Client: The target is a DinB-like domain-containing protein from Paenibacillus.

Target sequence: MEIELEVIQSMLVKFKSEGKWTLQAISQLSEEDITWSPNQESNSIANLVAHIRGCVHSRIETIFYDIADSRDRDKEFEYGLKMSIEEAYNMTKESFDIIIQYLEHLSFNPNLLLSQPFTNRPLLYSVK

Starting nanobody, numbered sequentially along its chain: QVQLVESGGGLVRTGGSLRLSCAASGSSSRINYAKWYRQAPGLQREWIATIISSGGTFYASSVEGRFTGSRENEETVYLYLNNLEPEDTAVYYCEVSLLRDIDDYWGQGTQVTVSS

The predicted pose of the binder on its target:
Amino acid sequence: MEIELEVIQSMLVKFKSEGKWTLQAISQLSEEDITWSPNQESNSIANLVAHIRGCVHSRIETIFYDIADSRDRDKEFEYGLKMSIEEAYNMTKESFDIIIQYLEHLSFNPNLLLSQPFTNRPLLYSVK
Amino acid sequence: QVQLVESGGGLVRTGGSLRLSCAASGSSSRINYAKWYRQAPGLQREWIATIISSGGTFYASSVEGRFTGSRENEETVYLYLNNLEPEDTAVYYCEVSLLRDIDDYWGQGTQVTVSS
């Protein structure tokens, strides 16, 4: 249990710093930069932002928080997906904030790590 | 400049109920998440509830089943305190994250006192 808590604390530090830097980077982009991709097989920044938000929805909000699943996974990978700077910023902030809240929730309630033997796929393995 | 104001505290008898309110002002951004904490005299601040933008709510085991968080609108959240016990006596604080804002904000707190 102590090793799992140390991993959670390390992830908290990492997500908090990476979240801040990612938001600052998004604020410097144009909408063209956000929607650009070199071809139909490559993800744009818009695709990545939407995909991360969708993963957070299905992996955290739906599974742990019992929020009804409203994810449209195919839309996340749509070629030419348009996204404003404000949308990209807000989706990214929501994603990082929800991840951070979930990790803090686990650190406050470490028995959640032990009391779910049915789940061999903790959030750590499903976030890429 | 963003300011948070907690309100709704007061003196209540054991078994009573209160509704706490946390309102953000001075920003056009909406609340992304809100967290409730409490601090009893001589103890460390304790997390008790979280309300996220999608409507999810989470509670510490000490209050689960008795306290209910909800979002009123983009700038205001509530915490309903039911079946209060003397051990719930504390100053209650909210902390919020706003969209389009990298900082988190804290209120000054509202006192809840539960008498025997």

Consultant: Every structure here is modelled, and every effect comes from comparing predictions, not from measurement.

Client: What does Y33N/K35L/S54K do to the starting binder?

Consultant: Predicted binding is much weaker, so the start remains the parent. There, binder Tyr33 rests against target Asp97 and Gln101, binder Lys35 touches Gln101 and forms a salt bridge with target Glu104, and binder Ser54 hydrogen-bonds to target Glu61. The variant has no reliable placement. Removing a ring, a charge pair and a small hydroxyl together could explain that, but no single edit can be blamed.

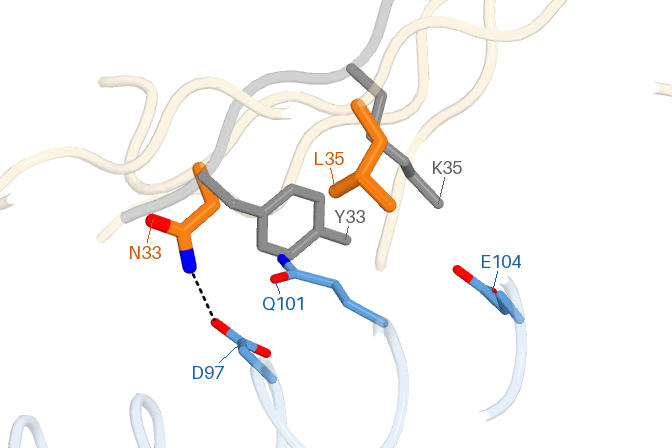
Y33N and K35L near target Asp97, Gln101 and Glu104, with old side chains gray, new ones orange and target residues blue. Each close-up shows one of several predicted models, with close polar atoms joined by dashes; the text goes by what most predictions agree on, which may be fewer bonds.

Client: How about S54V/R100L?

Consultant: It gives a large predicted loss and is set aside. Valine lacks the hydroxyl that binder Ser54 offers target Glu61. Binder Arg100, in CDR3, lies against target Glu86 and bonds through its backbone to target Asn90, so leucine removes a positive charge beside an acid. Either edit could matter, and the new contacts are too uncertain to read.

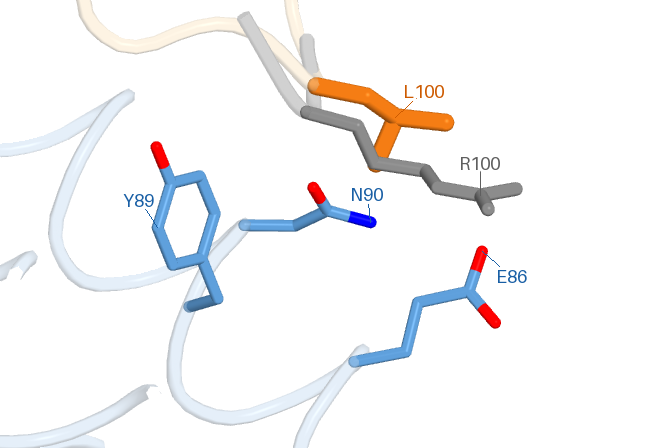
R100L beside target Glu86, Tyr89 and Asn90.

Client: And T57I/Y59L/L99N?

Consultant: Predicted binding is much stronger, and this becomes the parent. In the binder's CDR2, Ile57 grazes target Tyr65 where threonine had no stable contact, while neither residue at 59 engages the target steadily. In CDR3, Asn99 sits against target Asn90, as leucine did. The binder also shifts: its Thr50 now touches and hydrogen-bonds to target His105, and its Asn32 settles against target Asp97. That repositioning may explain the gain, though this comparison cannot credit any one edit.

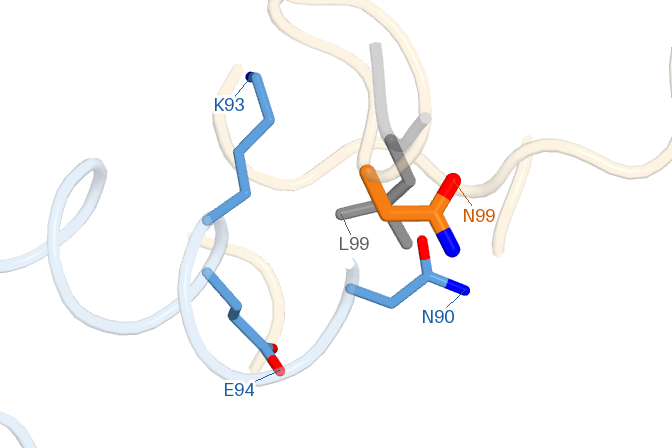
L99N with target Asn90, Lys93 and Glu94.

Client: What happens with D101P?

Consultant: The predicted effect is strongly negative, so the parent stays. The backbone of binder Asp101 hydrogen-bonds to target Lys93, whereas proline makes no lasting contact. Its ring restricts the backbone and probably reshapes CDR3. Neighbouring residues pick up some contacts, but binder Asn32 and Ser53 both lose touch with target Glu94.

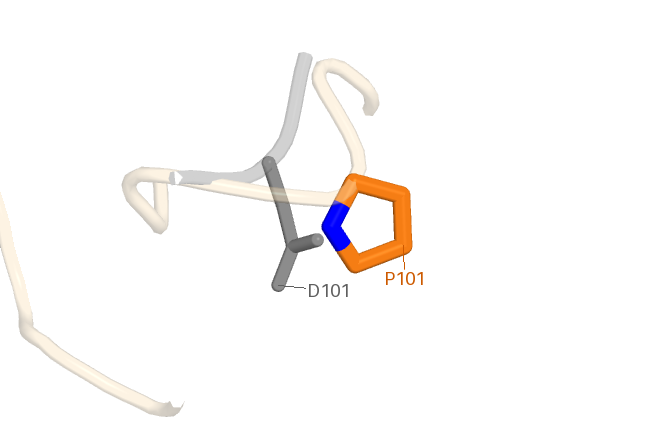
D101P, with no target residue near enough to be drawn.

Client: What about putting threonine back with I57T?

Consultant: Predicted binding is essentially unchanged, and the parent keeps Ile57. Either side chain only brushes target Tyr65. This suggests that the earlier gain owes more to Y59L, L99N or both than to isoleucine here.

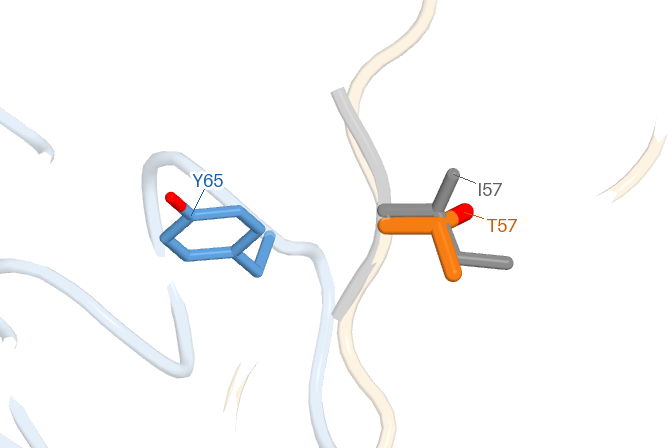
I57T next to target Tyr65.

Client: How does K35N/G56W/L98Y fare?

Consultant: It is predicted to weaken binding greatly and is dropped. No dependable complex emerges. Asparagine cannot reproduce binder Lys35's salt bridge with target Glu104 and may not reach target Gln101. Binder Gly56 skims target Tyr65 and Ile67, where tryptophan may be too bulky, and binder Leu98 makes a backbone hydrogen bond to target Lys93 that tyrosine might disturb. These possibilities cannot be separated.

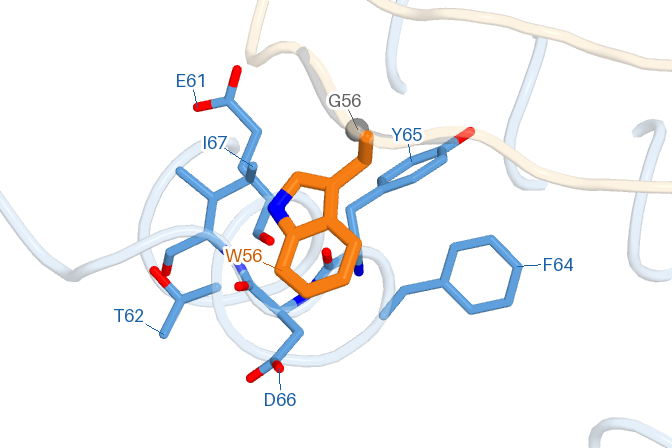
G56W, with the variant laid onto the parent's pose, near target Glu61, Tyr65 and Ile67.

Client: What does F58E do?

Consultant: Predicted binding is weaker, so phenylalanine stays. Binder Phe58, in CDR2, nestles against target Phe64, His105 and Leu112. Glutamate keeps the first two but loses Leu112, and binder Trp47 and Thr50 come away from target His105. A charged group probably suits this largely nonpolar patch poorly.

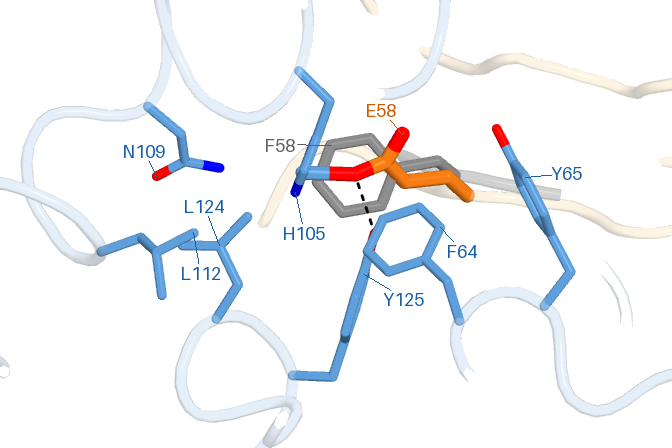
F58E among target Phe64, Tyr65, His105 and Leu112.

Client: And S54P?

Consultant: That is a large predicted loss, and it is not kept. Proline removes the hydroxyl and the backbone NH, leaving no donor to replace binder Ser54's hydrogen bond to target Glu61, and it may also bend CDR2. An edit at this position alone is enough to leave the binder without a convincing placement.

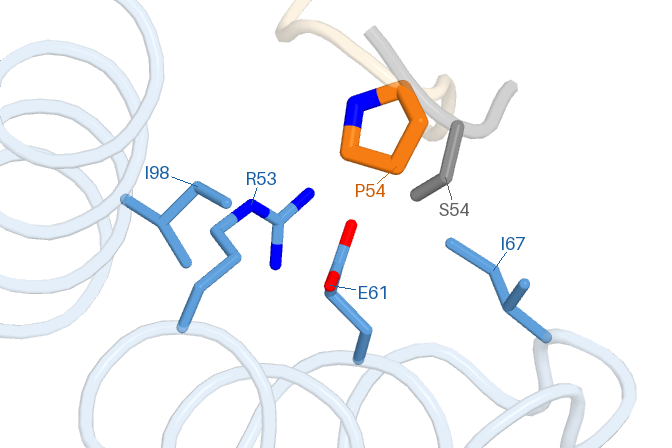
S54P near target Arg53, Glu61, Ile67 and Ile98.

Client: What comes of S54V/G55I?

Consultant: Predicted binding is far weaker, and the parent stands. Valine again takes away the hydroxyl facing target Glu61. Isoleucine adds bulk where binder Gly55 lightly meets target Ile67, and may stiffen the loop. The variant's pose is unresolved, so G55I's own share is unknown.

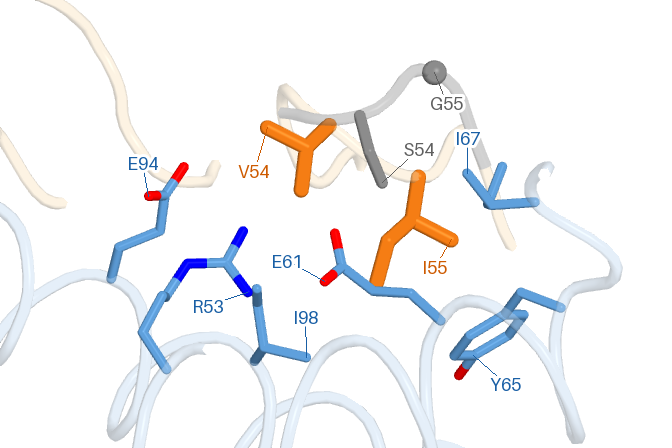
S54V/G55I with target Glu61, Tyr65 and Ile67 among the surrounding residues.

Client: How does I52F compare?

Consultant: It is predicted to weaken binding sharply and is not carried forward. Binder Ile52, in CDR2, fits against target Glu61 and Tyr65. Phenylalanine keeps Tyr65 but trades Glu61 for target Gln101 and His105. Although binder Trp47 gains target Phe108, binder Asn32 loses its packing against target Glu94 and Asp97, and binder Lys35 loses its hydrogen bond to Gln101. The larger ring seems to disrupt the CDR1 contacts.

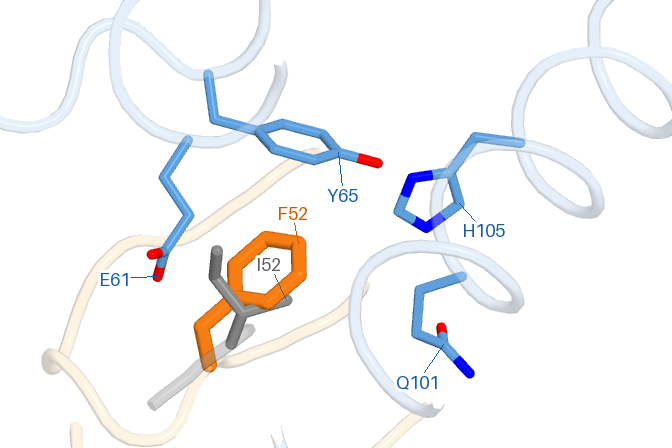
I52F beside target Glu61, Tyr65, Gln101 and His105.

Client: What about R100F?

Consultant: The predicted effect is negative, so arginine stays. In this parent, binder Arg100 forms a salt bridge with target Glu86. Phenylalanine makes only glancing contact with target Tyr89 and Asn90, and binder Asn32 slips off target Glu94. The ring apparently offers too little to replace the charge pair.

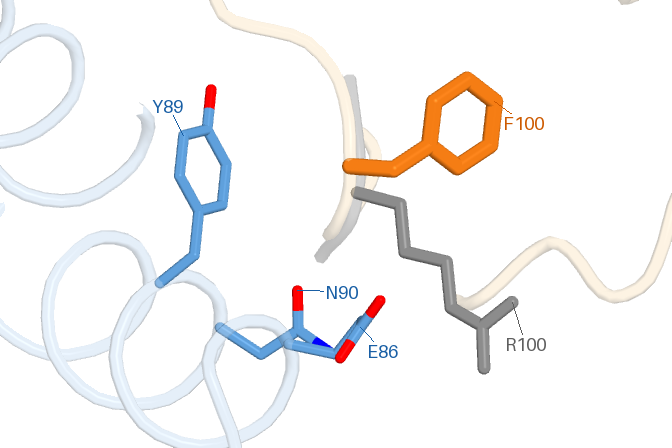
R100F near target Glu86, Tyr89 and Asn90.

Client: What is the effect of S54Y?

Consultant: Predicted binding is much weaker, and the parent keeps Ser54 and its hydrogen bond to target Glu61. The variant cannot be placed with confidence. Tyrosine has a hydroxyl too, but at the far end of a large ring, so size and reach probably matter as well as the ability to donate a bond.

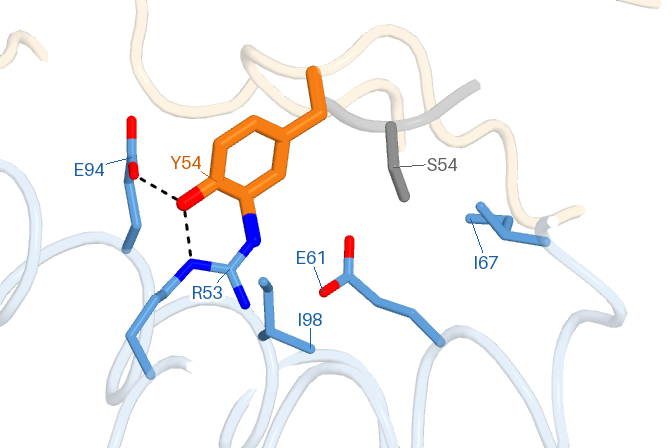
S54Y among target Arg53, Glu61, Ile67, Glu94 and Ile98.

Client: And T50S/S53K/R100K?

Consultant: A large predicted loss rules it out. The edited sites hardly explain why: binder Ser50 still bonds to target His105, binder Lys53 replaces serine's hydrogen bond to target Glu94 with a salt bridge, and binder Lys100 still pairs with target Glu86. The pose moves, however. Despite new packing against target Phe108 and Leu23, binder Tyr33 and Lys35 lose their hydrogen bonds to target Gln101, which may be the greater cost.

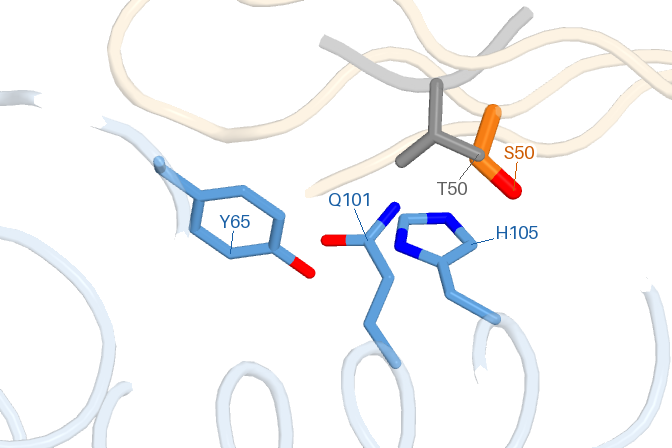
T50S with target Tyr65, Gln101 and His105.

Client: What does Y33P do?

Consultant: The predicted effect is strongly negative, and tyrosine is retained. Binder Tyr33, in CDR1, lies across target Asp97 and Gln101 and hydrogen-bonds to the latter. With proline, no trustworthy arrangement appears. The cause could be the missing ring and hydroxyl, a distorted backbone, or both.

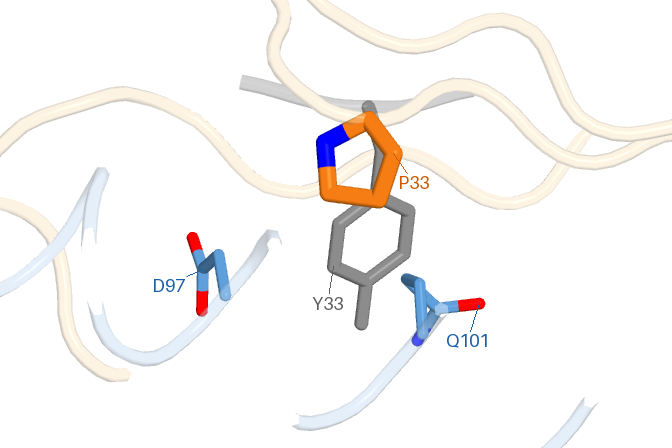
Y33P, with the variant laid onto the parent's pose, beside target Asp97 and Gln101.

Client: How about S54T/L98V?

Consultant: Predicted binding is far weaker, so neither edit is kept. The binder's position becomes uncertain. Threonine retains a hydroxyl, but its extra methyl might spoil the geometry of binder Ser54's bond to target Glu61. Valine branches close to the backbone and might disturb binder Leu98's backbone bond to target Lys93. Threonine alone cannot be blamed.

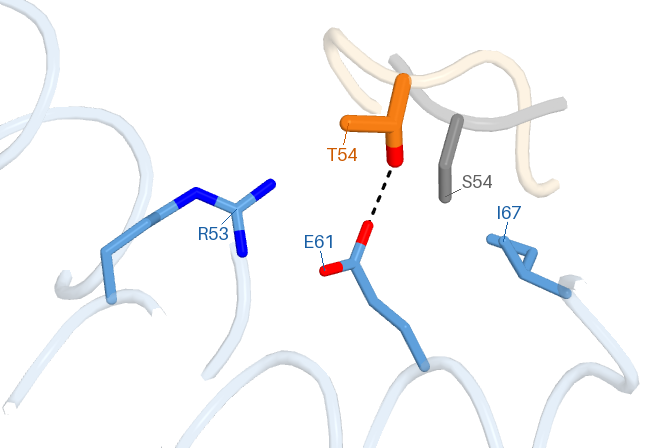
S54T near target Arg53, Glu61 and Ile67.

Client: What happens with I52L/G56D?

Consultant: It is predicted to strengthen binding and becomes the parent. Binder Ile52 touched target Glu61 and Tyr65; in a shifted pose, Leu52 meets target Glu61, Glu94 and Ile98. Binder Asp56 rests against target Ile67, which glycine only skimmed, although it brings a negative charge close to Glu61. Binder Arg30 gains a salt bridge with target Glu86, and binder Asn32 moves from target Glu94 and Asp97 to target Asn90, bonding to its backbone. The new fit may outweigh the repulsion, but neither edit is isolated.

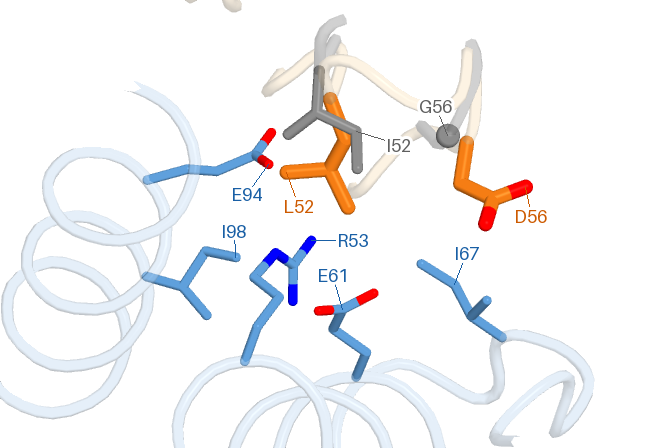
I52L/G56D, with the old binder laid onto the new pose, near target Glu61, Ile67, Glu94 and Ile98.

Client: And Y33Q/D103E?

Consultant: That brings a large predicted loss, leaving the parent in place. Binder Tyr33 now spans target Lys93, Glu94 and Asp97, while the backbone of binder Asp103 bonds to Lys93. The variant yields no credible pose. Losing the broad ring is a plausible cause, consistent with the other Tyr33 replacements, but the longer acid at 103 may contribute.

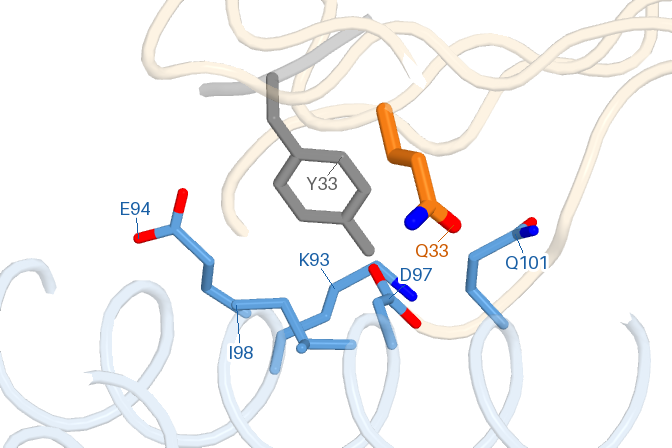
Y33Q beside target Lys93, Glu94, Asp97, Ile98 and Gln101.

Client: How does F58L fare?

Consultant: Predicted binding is stronger, and the edit is kept. In the shifted parent, binder Phe58 contacts target Glu61, Tyr65, Ile67, Ile98 and Gln101. Leucine retains all but Gln101. Binder Lys35 now lies against target Asp97 and Gln101 and hydrogen-bonds to the latter, while binder Thr50 loses its bond to Gln101 and binder Arg30 its salt bridge with target Glu86. A smaller nonpolar side chain may preserve the packing while letting Lys35 settle in.

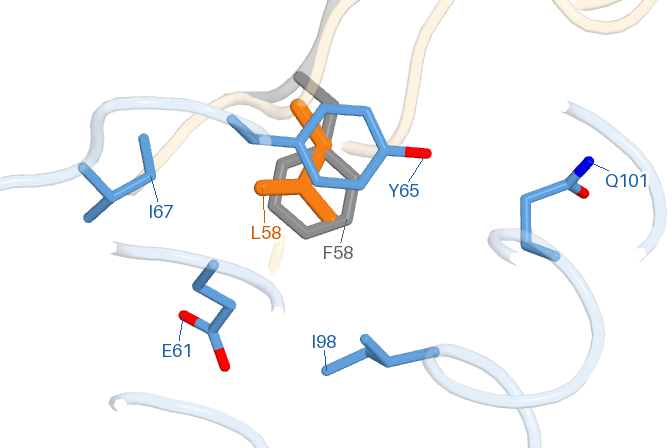
F58L among target Glu61, Tyr65, Ile67, Ile98 and Gln101.

Client: Which design is best overall?

Consultant: The one carrying I52L/G56D/T57I/F58L/Y59L/L99N. Its predicted binding is much stronger than the start's, and its interface is modelled with confidence.

Final sequence: QVQLVESGGGLVRTGGSLRLSCAASGSSSRINYAKWYRQAPGLQREWIATILSSGDILLASSVEGRFTGSRENEETVYLYLNNLEPEDTAVYYCEVSLNRDIDDYWGQGTQVTVSS

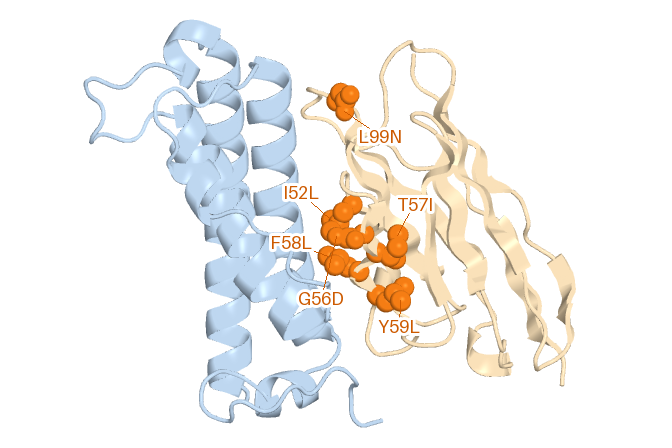
The whole final complex, with the target pale blue, the binder pale orange and side chains that differ from the start as orange spheres.

Client: So what does this target want from a binder?

Consultant: The predictions favor polar contacts along its helices, next to nonpolar packing of moderate size. Target Lys93 is a hub, held by binder Ser97, Asp104 and the backbone of residues 101 to 103. Nearby, binder Asn99 bonds to target Asn90, and arginine at binder position 100, beside target Glu86, does better than phenylalanine.

In CDR1, the predictions favor keeping the Tyr33 ring over target Lys93, Glu94 and Asp97. Binder Lys35 suits target Asp97 and Gln101, though it is never edited alone. In CDR2, leucines at 52 and 58 cover the patch around target Glu61, Tyr65, Ile67 and Ile98, flanked by the binder's framework Trp47. Serine is the favored choice at binder position 54, with the caveat that every replacement comes before the last pose shift, and its bond to Glu61 is not among the final contacts.

The predictions argue against proline at binder positions 33, 54 and 101, aromatic bulk at 52 or 54, and an acid at 58. They also favor judging an edit across the whole interface, since a variant can keep its local contacts and still lose others as the binder moves.